# Editing a minibinder against a MerR family regulator

The target is a MerR family transcriptional regulator from Limisphaerales.

Target sequence: MTQSPCDSPLVALDGYEPGPELLHSIEAAARMTHVPRRLIALYCRHGLVAPVMDPEAGGWFFNDDGIRALRRIEHLRLMCGMNFTAIRLVLELLDEVERLQRELRFLRRR

Starting binder: DEEENFFPNFDIEAFRRLIRALREGDEDVIEEFEEFAKKLSKHADNKFFRILARLLERKLRIIRILRKQ

Folding the sequences together gives this model.
Amino acid sequence: MTQSPCDSPLVALDGYEPGPELLHSIEAAARMTHVPRRLIALYCRHGLVAPVMDPEAGGWFFNDDGIRALRRIEHLRLMCGMNFTAIRLVLELLDEVERLQRELRFLRRR
Amino acid sequence: DEEENFFPNFDIEAFRRLIRALREGDEDVIEEFEEFAKKLSKHADNKFFRILARLLERKLRIIRILRKQ
């Protein structure tokens, strides 16, 4: 009845699995996160968030991970008063912690 | 307090080297990380240092579990 999200194979490349892709344009991302479009572009250029490129049109799109990243960046900037250098350090460490947590969950599934 | 985010005593390059060493599994730097985390915790009124200290402590704990120690 209950299934762990870890039981589903997830592949980063869309060409390998069925299912709808939830990609948001930069305009949609701006509406969803309340971050101005120009600032989202700035975050991408500074490497704080990695957009998904449309293989046909080119251009920046954002999956759910990207939307979550944008919200984190804005929170750290506005609520914690961090500059981009500080935000980058926090995001790098947070990514590493999340990766390690996933590895630990995998090892402890049994 | 705007100066919290541009703290002149925070060595970004040293911190990045430490993170890279931990990612590569260098156990010799674990004590160095623990000392760094203690130093960050002394600045708990600074949100940046508090967040870094918490994340660093979480990372160190997980690494120890993963390395069966």

All structures and outcomes here are computed, and none is confirmed by experiment.

## Trial 1

Carrying L22A, the binder is predicted to bind better than the starting design. Position 22, in its first helix, makes no consistent target contact as either leucine or alanine, so the contacts leave the gain unexplained. This variant becomes the current lead.

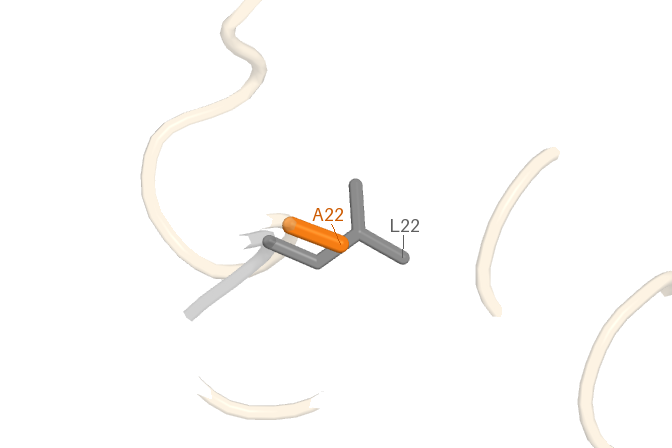
L22A, with no target residue near enough to draw; close-ups show old side chains in gray, new ones in orange and target residues in blue. Throughout, dashed lines are the polar contacts of just the one model drawn; only those that persist from model to model count as bonds in the text.

## Trial 2

As far as predicted binding goes, K59D is strongly detrimental. Lys59, in the binder's third helix, rests against target Leu100; with aspartate, the complex cannot be modelled reliably. A short acidic side chain may be poorly suited beside that leucine and the target's nearby Glu96. The edit is dropped.

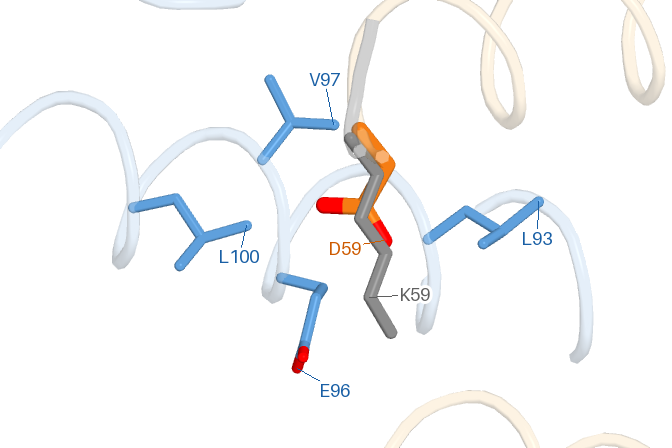
K59D with target Leu93, Glu96, Val97 and Leu100.

## Trial 3

With I51T and L66M, predicted affinity falls sharply. In the current lead, these third-helix residues meet target Val90 and Leu104 respectively, but the variant has no dependable pose. Threonine brings a hydroxyl to a nonpolar contact and methionine adds flexibility; either could contribute. Neither is kept.

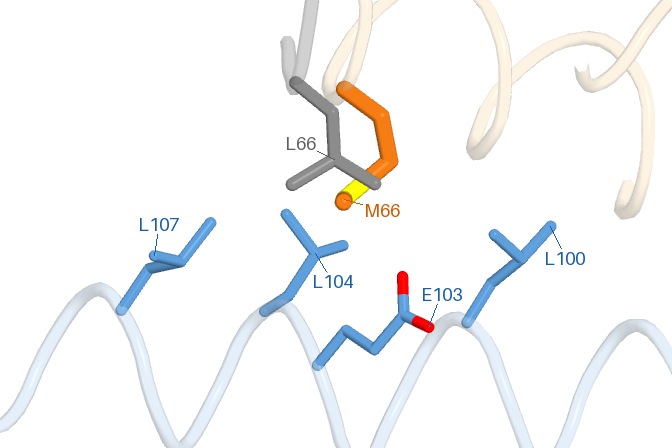
L66M with target Leu100, Glu103, Leu104 and Leu107.

## Trial 4

Carrying R58E and L66Q, the binder is expected to bind far worse than the current lead. Its Arg58 lies against target Val97, and its Leu66 against target Leu104. A shorter, oppositely charged residue and a polar amide may cover these nonpolar partners poorly, though the uncertain pose prevents tracing the loss. Both are discarded.

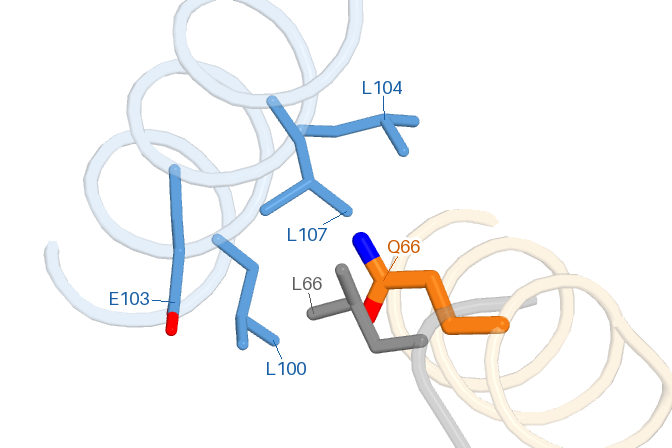
L66Q, overlaid on the earlier pose, with target Leu100, Glu103, Leu104 and Leu107.

## Trial 5

For modelled binding, E4A, F15H and I63L together are highly detrimental. In the current lead, loop residue Glu4 hydrogen-bonds to target Asn83, first-helix Phe15 meets target Leu89, and Ile63 meets target Leu100. Alanine cannot make that side-chain bond, and histidine is more polar than phenylalanine. No reliable pose emerges, the effects cannot be separated, and all three are dropped.

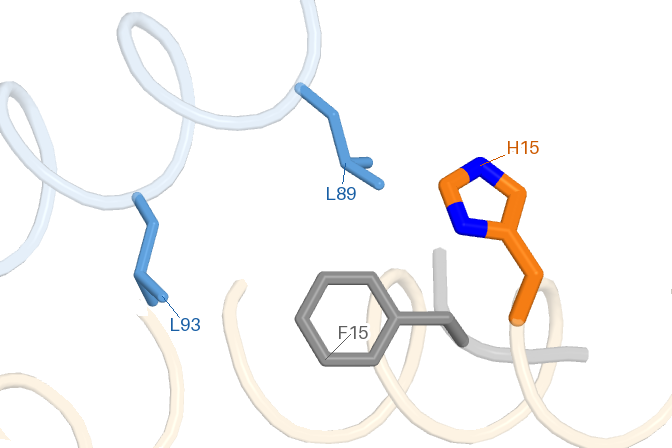
F15H, overlaid on the earlier pose, with target Leu89 and Leu93.

## Trial 6

With I62L and I65A, predicted affinity rises. Binder position 62 keeps target Leu100 and Gln101 while trading Leu104 for Val97, and the smaller Ala65 still reaches Leu104. Binder Leu66 gains target Leu100 as Ile63 loses it, and binder Gln69 gains Leu104. The end of the third helix may settle more comfortably, helped by two good helix formers. The pair joins the current lead.

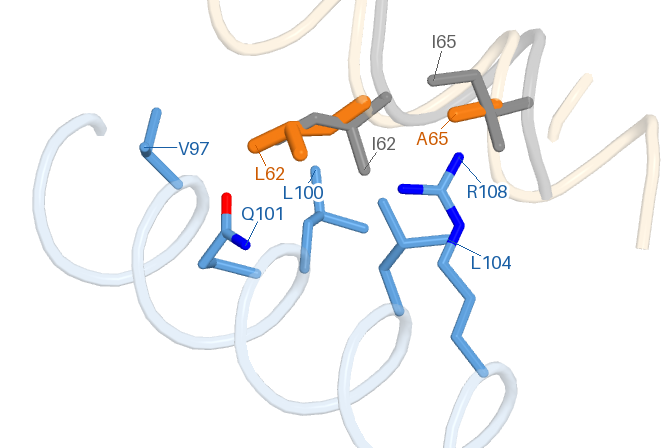
I62L and I65A with target Val97, Leu100, Gln101 and Leu104.

## Trial 7

Carrying R16I, the binder is predicted to be impaired relative to the current lead. Arg16, in its first helix, touches target Leu89 and forms a salt bridge with Glu92. Isoleucine touches both but cannot pair charges. The lost bridge probably outweighs new contacts from binder Glu4 and Ile12 to target Thr85 and Leu89. Arg16 stays.

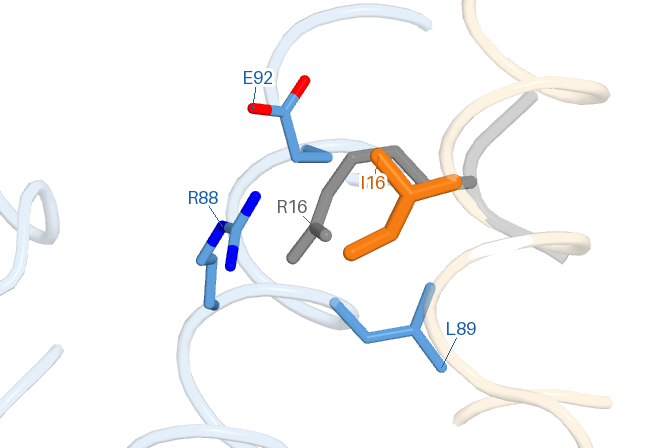
R16I, with the old binder overlaid on the new pose, beside target Arg88, Leu89 and Glu92.

## Trial 8

In terms of computed binding, the combination of F15R, R23H and L66A is very harmful. It replaces the binder's ring against target Leu89, its salt bridge to target Glu96, and the leucine spanning target Leu100, Glu103 and Leu104. Any of these could matter, and the resulting pose is too uncertain to say more. None is retained.

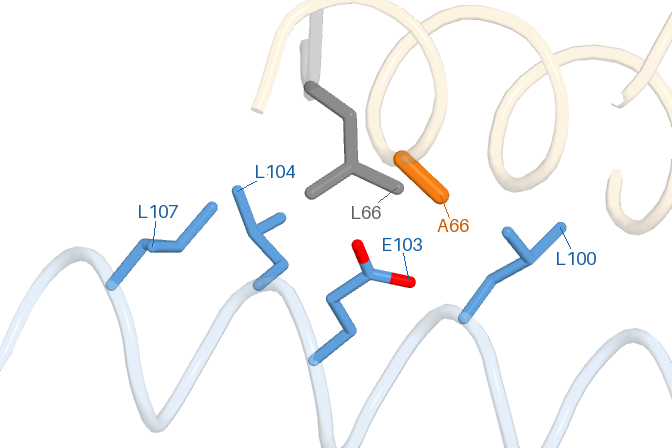
L66A, overlaid on the earlier pose, with target Leu100, Glu103, Leu104 and Leu107.

## Trial 9

With R16D, modelled affinity falls. Binder position 16 loses its contact with target Leu89 and now sets a negative charge near target Glu92, its former salt-bridge partner. Binder Ile12 picks up Leu89, apparently without compensating. Together with R16I, this suggests that the positive charge is useful, and Arg16 remains.

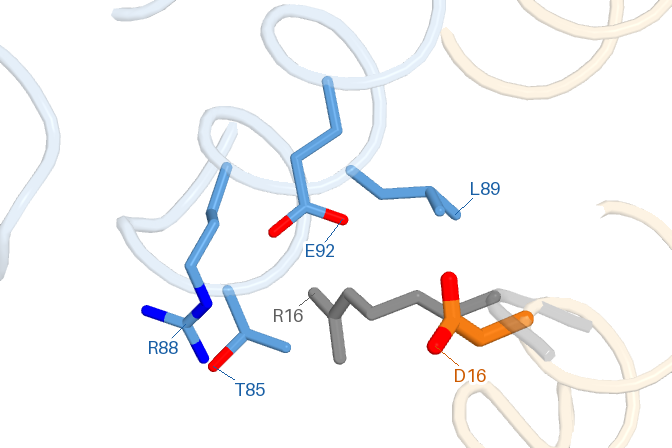
R16D with target Thr85, Arg88, Leu89 and Glu92.

## Trial 10

Carrying R58P, L66I and Q69I, the binder is predicted to be greatly impaired against the current lead. The original residues cover the target from Val97 to Leu107, with the binder's terminal Gln69 on Leu104 and Leu107. The variant cannot be placed with confidence. Proline may disrupt the third helix, although this trial does not isolate it. All three are rejected.

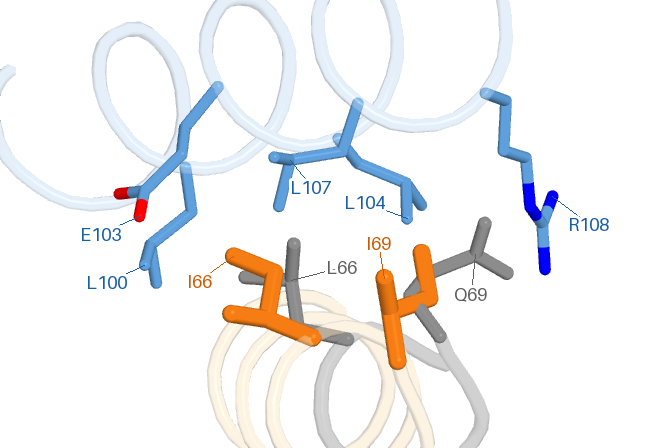
L66I and Q69I with target Leu100, Glu103, Leu104, Leu107 and Arg108.

## Trial 11

As far as predicted binding goes, F48Y with I51F is severely detrimental. Both binder residues sit against target Met82 and Val90, and Phe48 also meets target Ala86. An added hydroxyl and a bulkier neighbour could crowd this nonpolar patch, though no trustworthy pose is available to show it. The current lead stands.

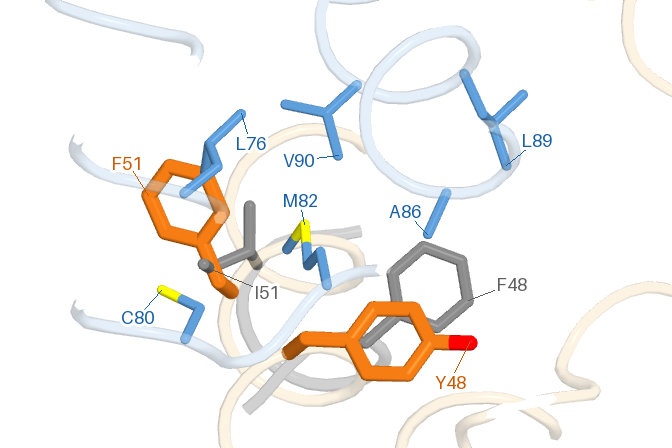
F48Y and I51F with target Cys80, Met82, Ala86, Leu89 and Val90.

## Trial 12

With K59A, expected affinity rises. Where the binder's lysine leaned on target Leu100, alanine only grazes Val97 and Leu100. Binder Arg23 also no longer lies close to the like-charged target Arg99. Given the K59D result, a small, uncharged helix former may suit this spot better than either charge. The edit enters the current lead.

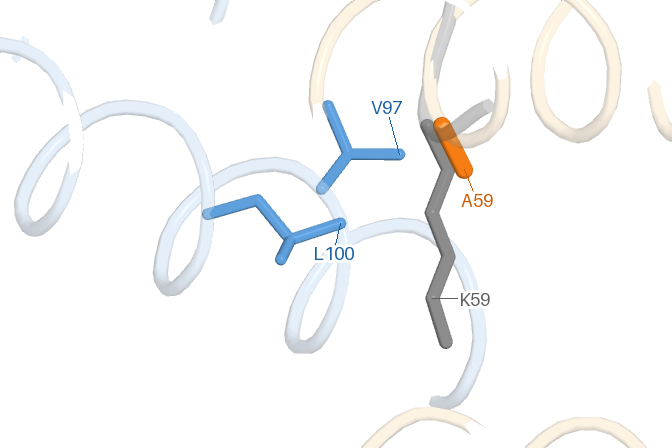
K59A, with the old binder overlaid on the new pose, beside target Val97 and Leu100.

## Trial 13

Carrying R54A, I63M and L66R, the binder is about unchanged in predicted binding from the current lead. Its position 54 loses a salt bridge to target Asp7, while Met63 maintains contact with target Leu100. Binder Arg66 gives up the leucine's packing for a salt bridge to target Glu103, although near the like-charged Arg99. Gains and losses may cancel. The set is not adopted.

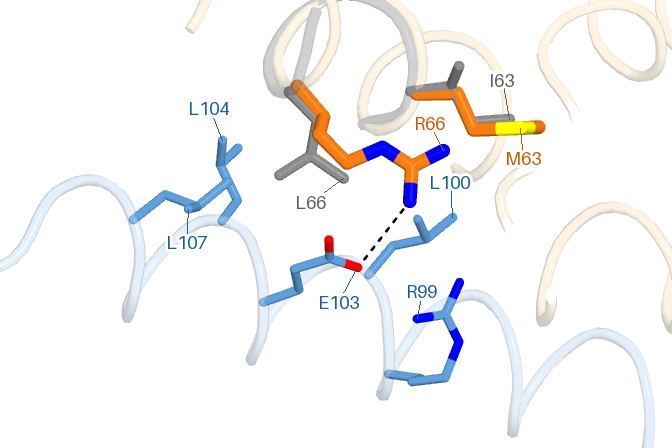
L66R and I63M with target Arg99, Leu100, Glu103 and Leu104.

## Trial 14

For computed binding, R58E with I63R is detrimental. Binder Glu58 only brushes target Val97 and Gln101, where arginine sat against Val97, while Arg63 still meets target Leu100. Among other shifts, binder Phe15 and Lys47 lose target Leu93 and Cys80. Thinner coverage of Val97 would fit both trials containing R58E, but neither tests it alone. Both edits are dropped.

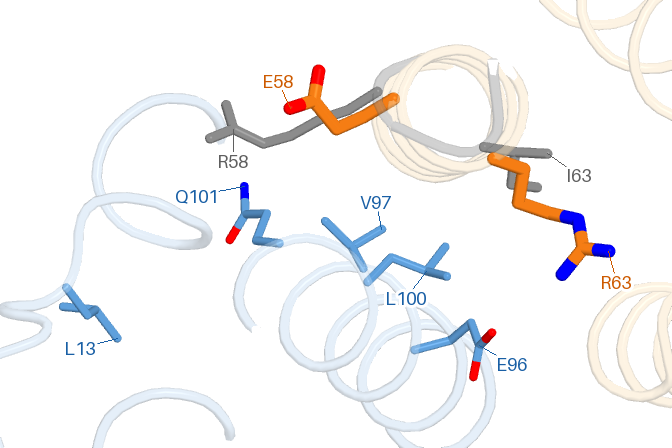
R58E and I63R with target Glu96, Val97, Leu100 and Gln101.

## Trial 15

With K47V, L52M and I63V, predicted affinity increases. In the binder's third helix, Val47 keeps target Cys6 and Cys80, and Val63 keeps target Leu100. Met52 lies against target Leu89, Val90 and Leu93, which leucine hardly reached. Binder Phe15 and Ile19 also gain target Glu92 and Glu96. Methionine's longer reach is a plausible contributor, but credit belongs to the set, which enters the current lead.

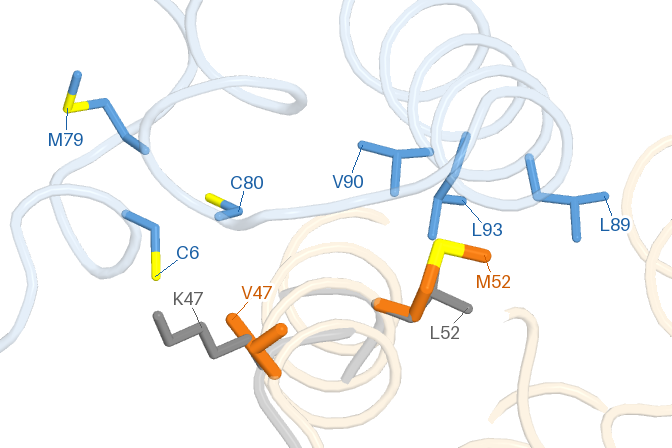
K47V and L52M with target Cys6, Cys80, Leu89, Val90 and Leu93.

## Trial 16

Carrying R23Y, the binder is modelled as far weaker than the current lead. Its Arg23 bridges to target Glu96 despite the nearby Arg99; tyrosine instead hydrogen-bonds to target Glu103. Binder Phe10, Ile12 and Phe15 all leave target Leu89, gaining Leu93, Glu92 and Glu96 respectively. The first helix appears to slide along the target, suggesting that the bridge helps hold it in register. Arg23 stays.

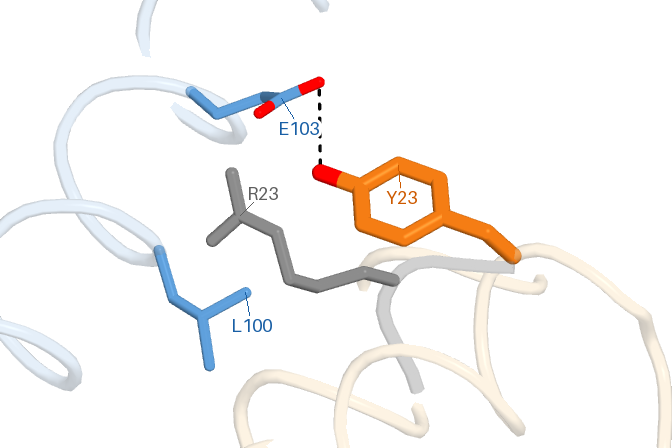
R23Y, with the old binder overlaid on the new pose, beside target Leu100 and Glu103.

## Trial 17

As far as predicted binding goes, L66I is roughly neutral. The binder's isoleucine preserves contacts with target Leu100, Glu103 and Leu104 and adds Leu107, without clear benefit. This tolerance suggests that the loss in trial 10 owes more to the accompanying edits. Leu66 is retained.

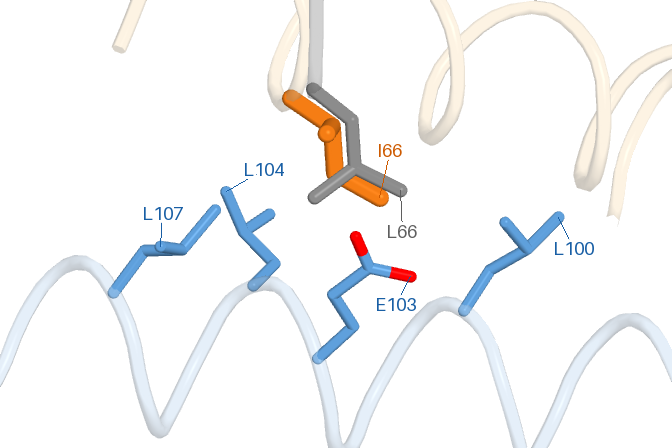
L66I with target Leu100, Glu103, Leu104 and Leu107.

## The best design and what the target favors

The best design comes from trial 15 and carries L22A, K47V, L52M, K59A, I62L, I63V and I65A. It is predicted to bind far better than the start, with a confidently modelled interface.

Final binder: DEEENFFPNFDIEAFRRLIRAAREGDEDVIEEFEEFAKKLSKHADNVFFRIMARLLERALRLVRALRKQ

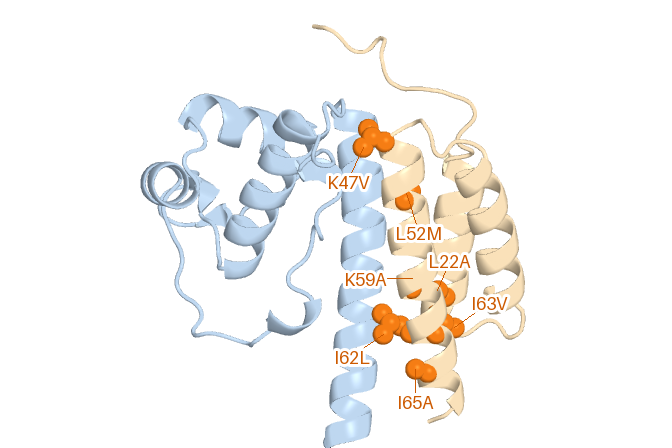
The final complex, with the target pale blue, the binder pale orange and side chains changed from the start as orange spheres.

The predictions favor a largely nonpolar third helix along the target's hydrophobic stripe. Binder Phe48, Ile51, Met52, Leu55 and Leu56 cover the target from Met82 to Leu94, while Arg58, Leu62, Val63, Ala65 and Leu66 continue from Val97 to Leu104. Alanine is the best residue tried at binder position 59. Position 66 accepts isoleucine and, alongside other edits, arginine.

On the first helix, the predictions favor arginines at 16 and 23, paired with target Glu92 and Glu96, and a design that keeps Phe10, Ile12 and Phe15 around target Leu89.

They disfavor replacing either arginine or putting aspartate at binder position 59. Judging only from combined edits, they also caution against polar or bulkier residues at 48 and 51, polar or charged ones at 15, and glutamate or proline at 58.